# Side-chain substitutions in a minibinder against a Terrisporobacter MFS transporter

The site on this target, a Terrisporobacter protein annotated as an MFS transporter, posed a mixed chemical problem. Aliphatic and aromatic side chains lay among lysines and polar loops, so a binder had to cover nonpolar surface while leaving charged and hydrogen-bonding groups with partners or access to water.

Target sequence: MRRNDKAVKDIDVIKNIISKCQVVRVAMCKDDVPYLVPLNYGYEFKDGELILYCHCTNKGKKLDILDENPNVFIEIDNEKDVIAGNTPCEFGLEYFSIMSPGKVEFIHNIYDKIHGLNKIMEHYTSKDKNDFKNEALNKIFLLKITCTNLSAKICSK

Starting 65-residue minibinder: GDSVDELYEILKERFKDDPEFQKLAEKYGGNPDALEDLIEEYDEDEFDEVAFNLFLLYLLMKSNQ

Co-folded model of the target and the binder:
Amino acid sequence: MRRNDKAVKDIDVIKNIISKCQVVRVAMCKDDVPYLVPLNYGYEFKDGELILYCHCTNKGKKLDILDENPNVFIEIDNEKDVIAGNTPCEFGLEYFSIMSPGKVEFIHNIYDKIHGLNKIMEHYTSKDKNDFKNEALNKIFLLKITCTNLSAKICSK
Amino acid sequence: GDSVDELYEILKERFKDDPEFQKLAEKYGGNPDALEDLIEEYDEDEFDEVAFNLFLLYLLMKSNQ
């Protein structure tokens, strides 16, 4: 994808796509071995950058990988229906995808965890202000992914 | 409604035909004290990460009630 095509003019399209999708795919790498994890997300735009928030347990391969190499590549898409045709676009497939390199931070501060969890809740429910017990929050990890070079691809009709 | 109830309705609808979610819901559903047990159950080779983490979010919210 060309960087020039996605500058300021694509931001409203990108925001609309991100608001309607459910899953981010996070590609990561350790010792030249790629690993891919689909995660639930919340999001916000801050200073022109997309920030994703993902919660998880304190266990799993992704944590060991990200602790050593926080550089990731994210992908978000929403492929809906296939209608008769010769190619996805000619089949009437409406799809869009968002891609970006990103950098992962582990969020340890309780207030920042609550902020990120509320962004996730806002994305899945109508509520953006929820209470969480500190004891429960200490049992999970929150990942913050700062996405540095967004690109979008859209095919409709 | 309550955010916890809204989240659970979303989970039920999205994963209504997912046997892995049904297994988690049967074992841990409705028990706010199950959070630590659910976390110990996690195995990235055994579970759909999306379903598991969304159920984890539900239990985080439930434990606050």

All structures and binding effects described here came from computation rather than measurement. Each variant was compared with the parent sequence, meaning the best design at that point.

## R14Q

Introducing R14Q into binder helix 1 left predicted affinity about the same. The arginine had hydrogen-bonded to and rested against target Q22, whereas glutamine found no lasting partner. The Q22 contact therefore appeared dispensable, but the parent sequence was kept.

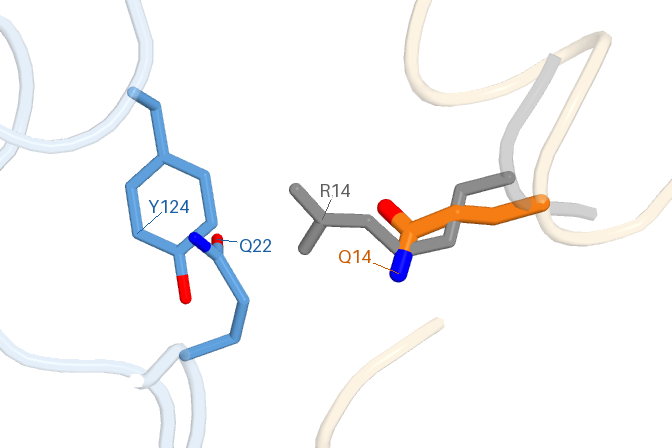
R14Q is shown near target Q22 and Y124, with the old side chain gray, the new one orange and target residues blue. Dashes in these pictures mark polar contacts in a single prediction; a bond that most other predictions lack is treated as absent in the text.

## L7E and Y42K

For the pair L7E and Y42K, predicted binding worsened greatly. In helix 1, L7 had packed against target M121 and T125; glutamate kept M121 but exchanged T125 for a salt bridge to K127. The binder's loop residue Y42 had covered target T57 and K59, while lysine only grazed T57. Placing a charge beside a methionine or losing the ring's packing could each have been costly. Neither substitution was retained.

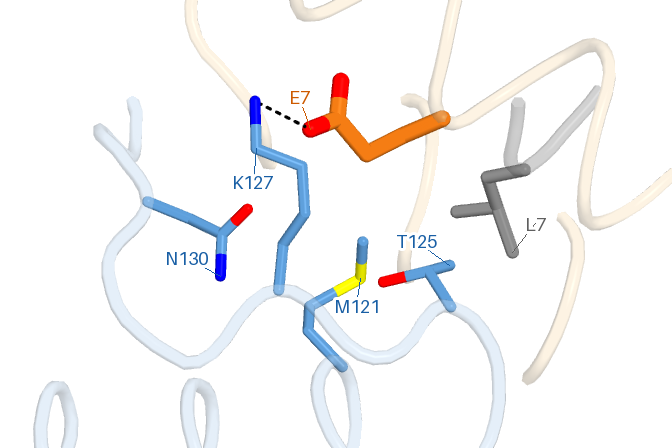
L7E is shown with target M121, T125, K127 and N130.

## E36D and N64S

Modelling indicated that E36D with N64S strengthened the interface. In helix 3, the shorter D36 preserved the salt bridge to target K139 and also packed against it. At the end of helix 4, N64 had contacted target D131 and F132; serine lay against F132 and K133, moving the hydrogen bond from the backbone of D131 to that of K133.

Binder L60 gained contacts with target L117 and F132, although binder E40 lost its salt bridge to target K59. The shorter side chains may have let the helices seat better, but neither could be credited alone. This variant became the parent sequence.

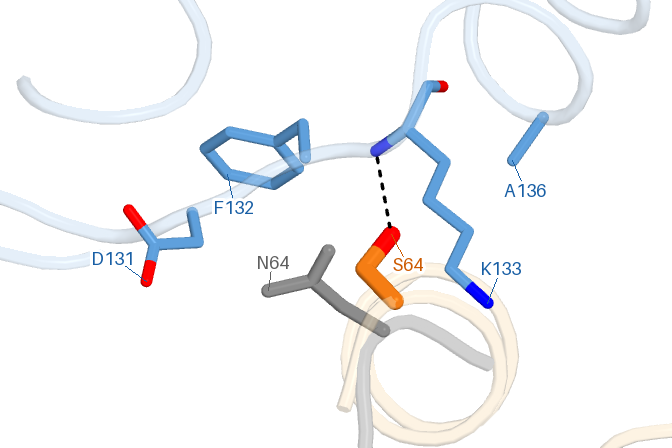
N64S is shown with target D131, F132, K133 and A136.

## L7I

Predicted binding went down with L7I. Isoleucine kept leucine's contacts with target M121 and T125 and added K127. However, binder S3 lost target K127 and N130, and binder E6 no longer packed against T125. Branching close to the backbone may have suited this helical position less well, and leucine was retained.

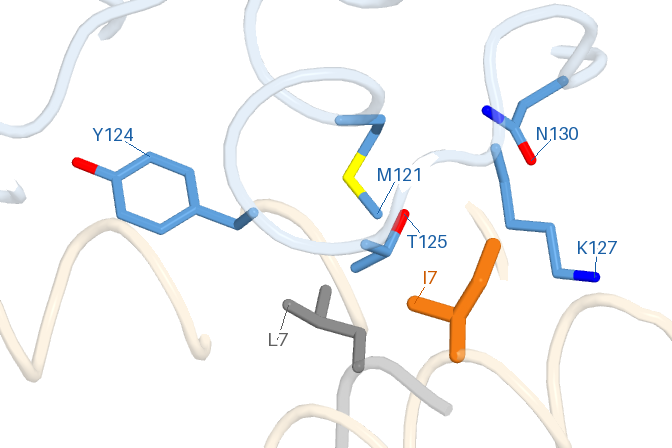
L7I is shown with target M121, Y124, T125 and K127.

## I39V

With I39V, the modelled complex seemed about as tightly bound. The smaller side chain in helix 3 held on to target T57 but no longer reached K139, while binder F52 regained contact with T57. The extra carbon of isoleucine apparently mattered little, and the parent sequence stood.

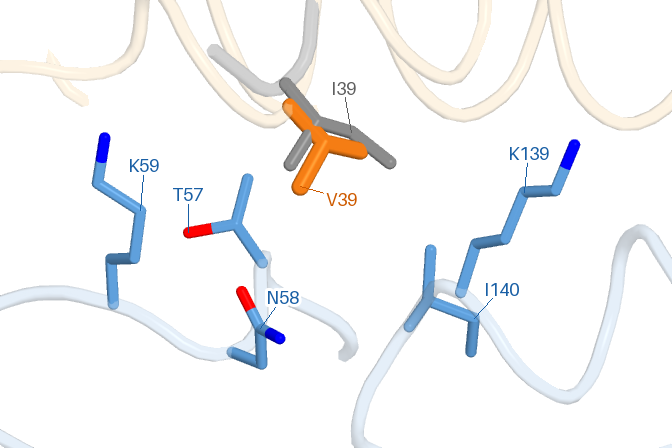
I39V is shown with target T57, K59 and K139.

## L57W

L57W registered a large drop in predicted affinity and was discarded. In helix 4, L57 had sat against target H55 and M121, and tryptophan additionally reached I120 and Y124. Meanwhile, binder S3, E6 and L7 lost contacts with target N130, T125 and M121, respectively. The bulky ring plausibly gained its local packing by displacing helix 1.

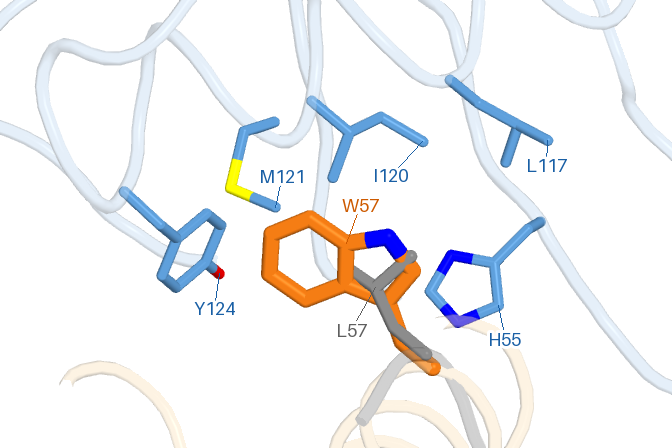
L57W is shown with target H55, I120, M121 and Y124.

## L7I and V50I

Introducing L7I and V50I together lowered predicted affinity. I7 touched target M121 and T125, as leucine had. In helix 4, I50 kept valine's contacts with target V23, P38 and L39 and added N40. Because L7I alone had also been unfavorable, V50I evidently failed to rescue it, and the pair was not carried forward.

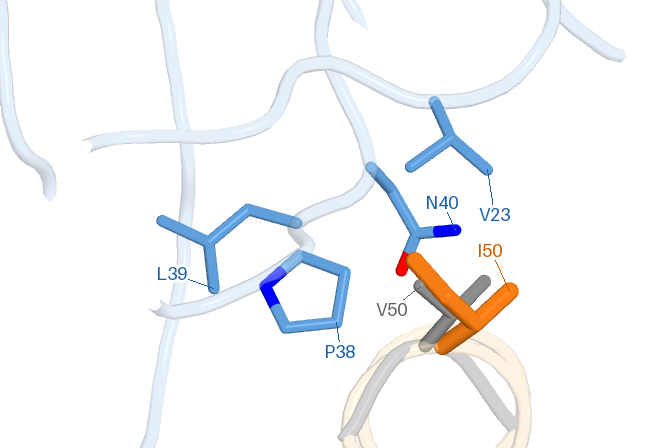
V50I is shown with target V23, P38, L39 and N40.

## E40D

In the case of E40D, predicted binding held. Aspartate in helix 3 kept the backbone hydrogen bond to target K59 and added a salt bridge to it. The lack of benefit suggested that this ion pair barely repaid the cost of shedding water. The parent sequence kept E40.

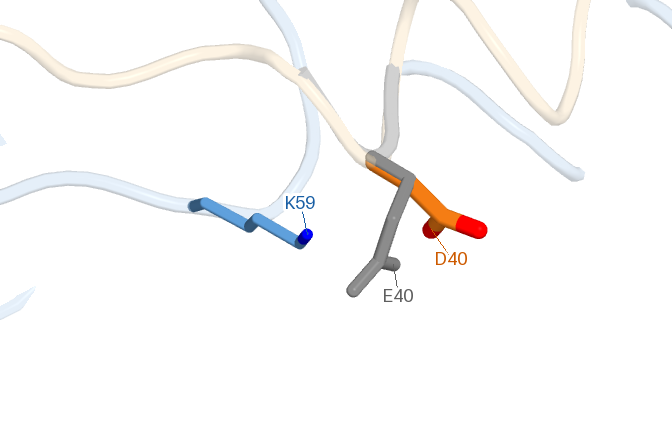
E40D is shown with target K59.

## M61L

The model indicated that M61L strengthened the interface. Leucine in helix 4 met the same target residues as methionine: M121, N130 and F132. Nearby, binder L57 gained target F132, and binder L60 exchanged target L117 for I140. The less flexible leucine may have organized this nonpolar cluster better. The substitution joined E36D and N64S in the parent sequence.

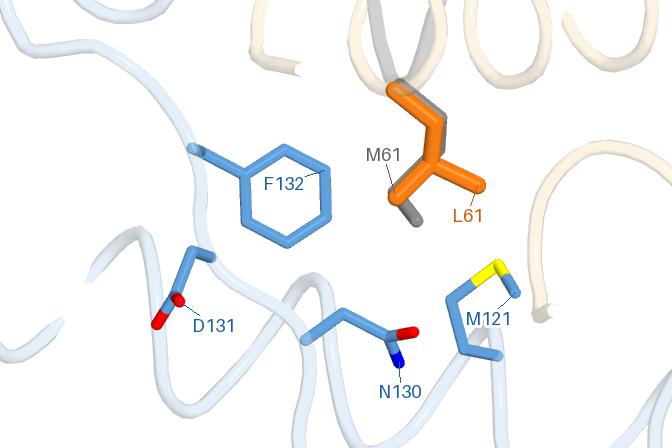
M61L is shown with target M121, N130 and F132.

## L7I and Y58F

Computed binding fell sharply with L7I and Y58F. Position 7 kept target M121 but traded T125 for K127, and binder E6 lost both its packing against target T125 and its hydrogen bonds to S126. Position 58 in helix 4 had no persistent target contact with either ring, so any effect of removing the hydroxyl was probably indirect. Both substitutions were dropped.

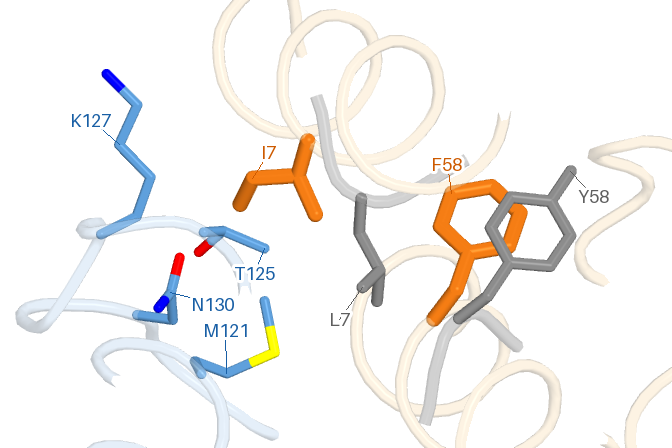
The L7I and Y58F variant is shown with target M121, T125, K127 and N130.

## S3L and N53T

With S3L and N53T, the modelled complex seemed far more loosely bound. In helix 1, leucine gave up serine's hydrogen bond to target N130 and spread from K127 onto M121 and T125, while binder E6 lost its hydrogen bonds to target S126. In helix 4, T53 kept the backbone hydrogen bond to target H55 and gained a bond to N40, but lost asparagine's contact with C56. The new contacts apparently did not make up for the old ones, and the parent sequence was unchanged.

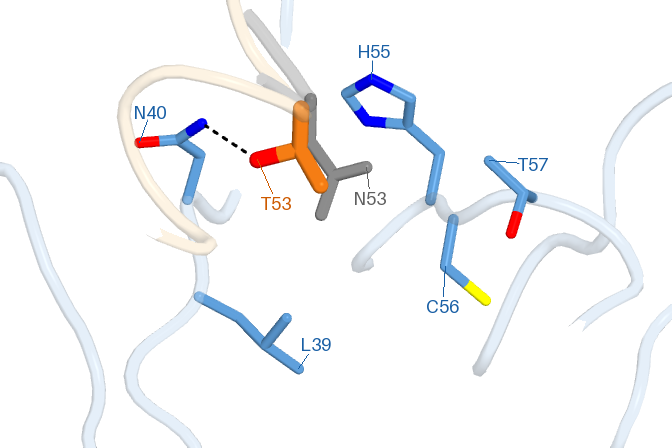
N53T is shown with target N40, H55 and C56.

## N53S and L57F

N53S with L57F registered a steep decline in predicted affinity and was set aside. Like threonine, S53 bonded to target N40 and H55 but left C56. F57 added target L117 and I120 to leucine's contacts, while binder E6 lost its bonds to target S126 and K127. This echoed the disturbance of helix 1 by L57W, although the serine may also have contributed.

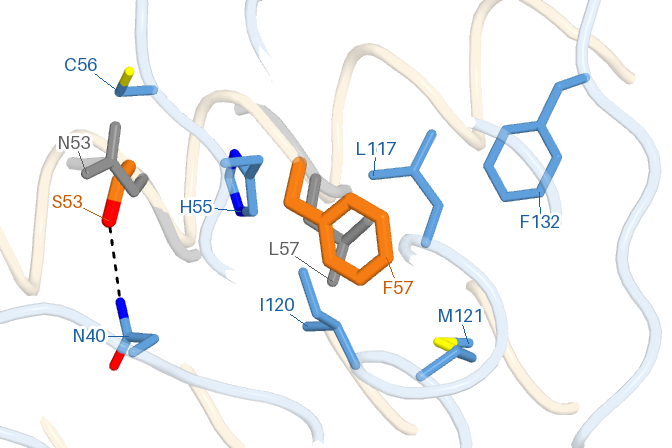
N53S and L57F are shown with target N40, H55, C56, L117, I120 and M121.

## L7I in the M61L background

Introducing L7I alone into the current parent sequence lowered predicted affinity, so leucine stayed. Position 7 still touched target M121 and T125, but binder L57 lost target F132. No lost contact was common to all the isoleucine variants, leaving the mechanism uncertain. The penalty was smaller than with L7I and Y58F together, suggesting that Y58F had added a cost in that pair.

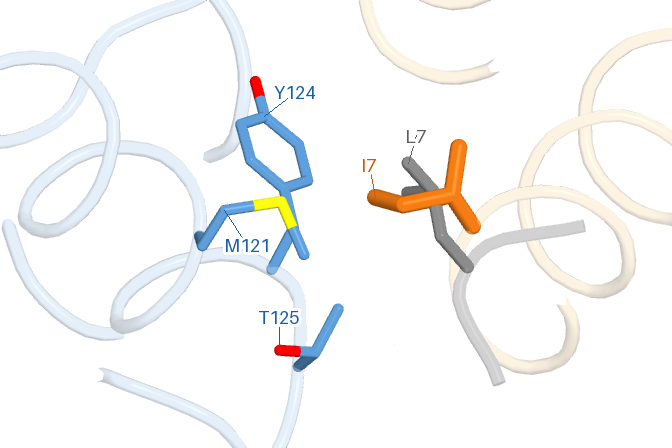
L7I is shown with target M121, Y124 and T125.

## L54M and L56K

For L54M with L56K, both in helix 4, predicted binding worsened greatly. M54 retained leucine's contacts with target N40 and Y124. L56 had packed against target H55, C56, T57 and I140, whereas lysine packed only against H55 and hydrogen-bonded to the C56 backbone. Binder L57 also lost target H55 and F132. A charge within this packed face was the likelier cause, though it was not tested alone. The pair was rejected.

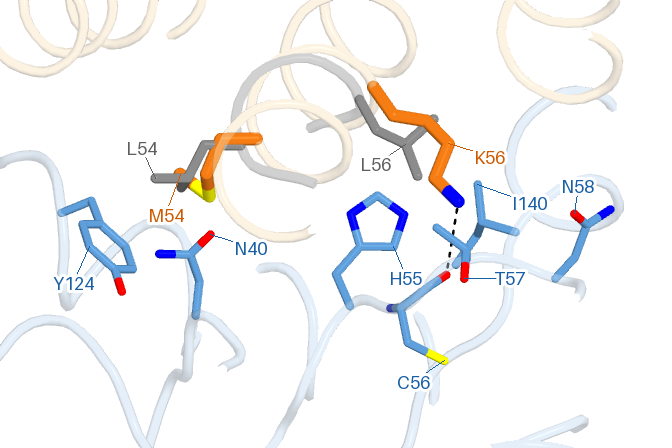
L54M and L56K are shown with target N40, H55, C56, T57, Y124 and I140.

## G29V

According to the model, G29V left the strength of the interface about the same. Neither residue at this binder loop position engaged the target consistently, and the contact shifts elsewhere appeared to have little net effect. Glycine was kept.

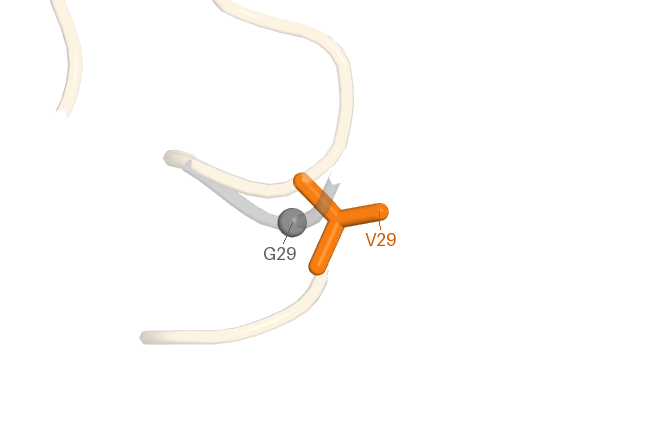
G29V is shown with no target residue close enough to be drawn.

## Y42D and S64F

Predicted binding went down steeply with Y42D and S64F. In the binder loop, D42 touched and hydrogen-bonded to target T57 but lost tyrosine's packing against K59. F64 contacted target D131, F132 and K133 without serine's hydrogen bond to the K133 backbone. Binder E49 and L56 also lost target V37 and T57, respectively. Either substitution could have been responsible, and neither was kept.

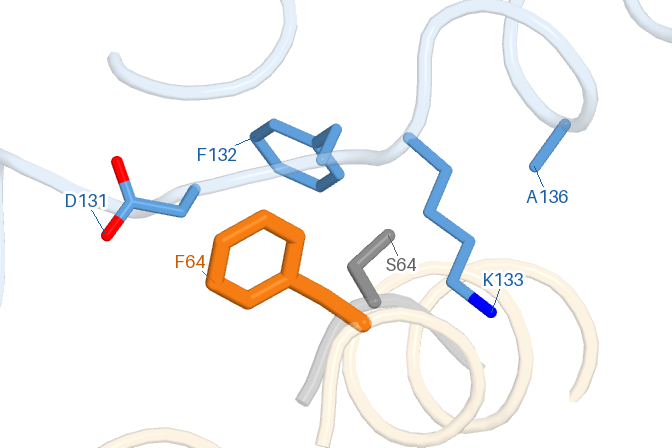
S64F is shown with target D131, F132, K133 and A136.

## E36D, M61L and N64S combined

The best design overall carried E36D, M61L and N64S. It was predicted to bind far better than the starting design, and its interface was modelled with confidence.

Final sequence: GDSVDELYEILKERFKDDPEFQKLAEKYGGNPDALDDLIEEYDEDEFDEVAFNLFLLYLLLKSSQ

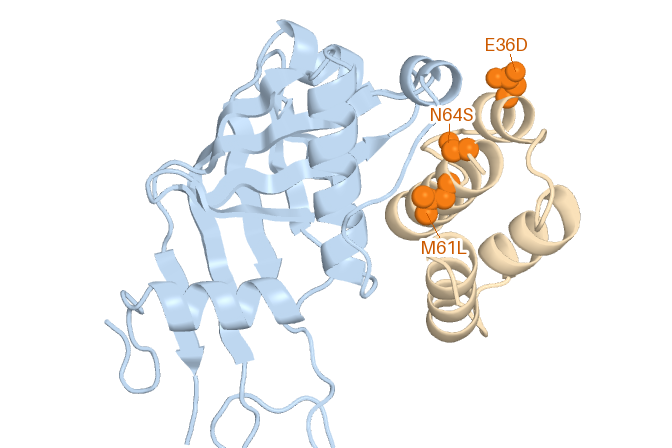
The whole final complex is shown with the target pale blue, the binder pale orange and the side chains that differ from the start as orange spheres.

## What the predictions favored

The predictions favored a leucine-rich face on binder helix 4, with L56, L57, L60 and L61 covering target H55, M121, F132 and I140. Helix 1 did best with leucine at position 7, alongside S3 and E6 bonding to the target loop from S126 to N130. Around this core, the preferred binder had a short acid at 36 against target K139 and a small hydrogen-bonding residue at 64, a benefit seen only jointly. It also retained aromatic Y42 against target T57 and K59, and the amide N53 against target C56. The substitutions tried at binder positions 14, 29, 39 and 40 made little difference.

The predictions argued most directly against isoleucine at 7 and tryptophan at 57. Paired substitutions cautioned, less conclusively, against charge at 7, 42 or 56, phenylalanine at 57, 58 or 64, leucine at 3, and serine or threonine at 53. Added local contacts were a poor guide to predicted affinity, especially when helix 1 lost its polar links to the target in exchange.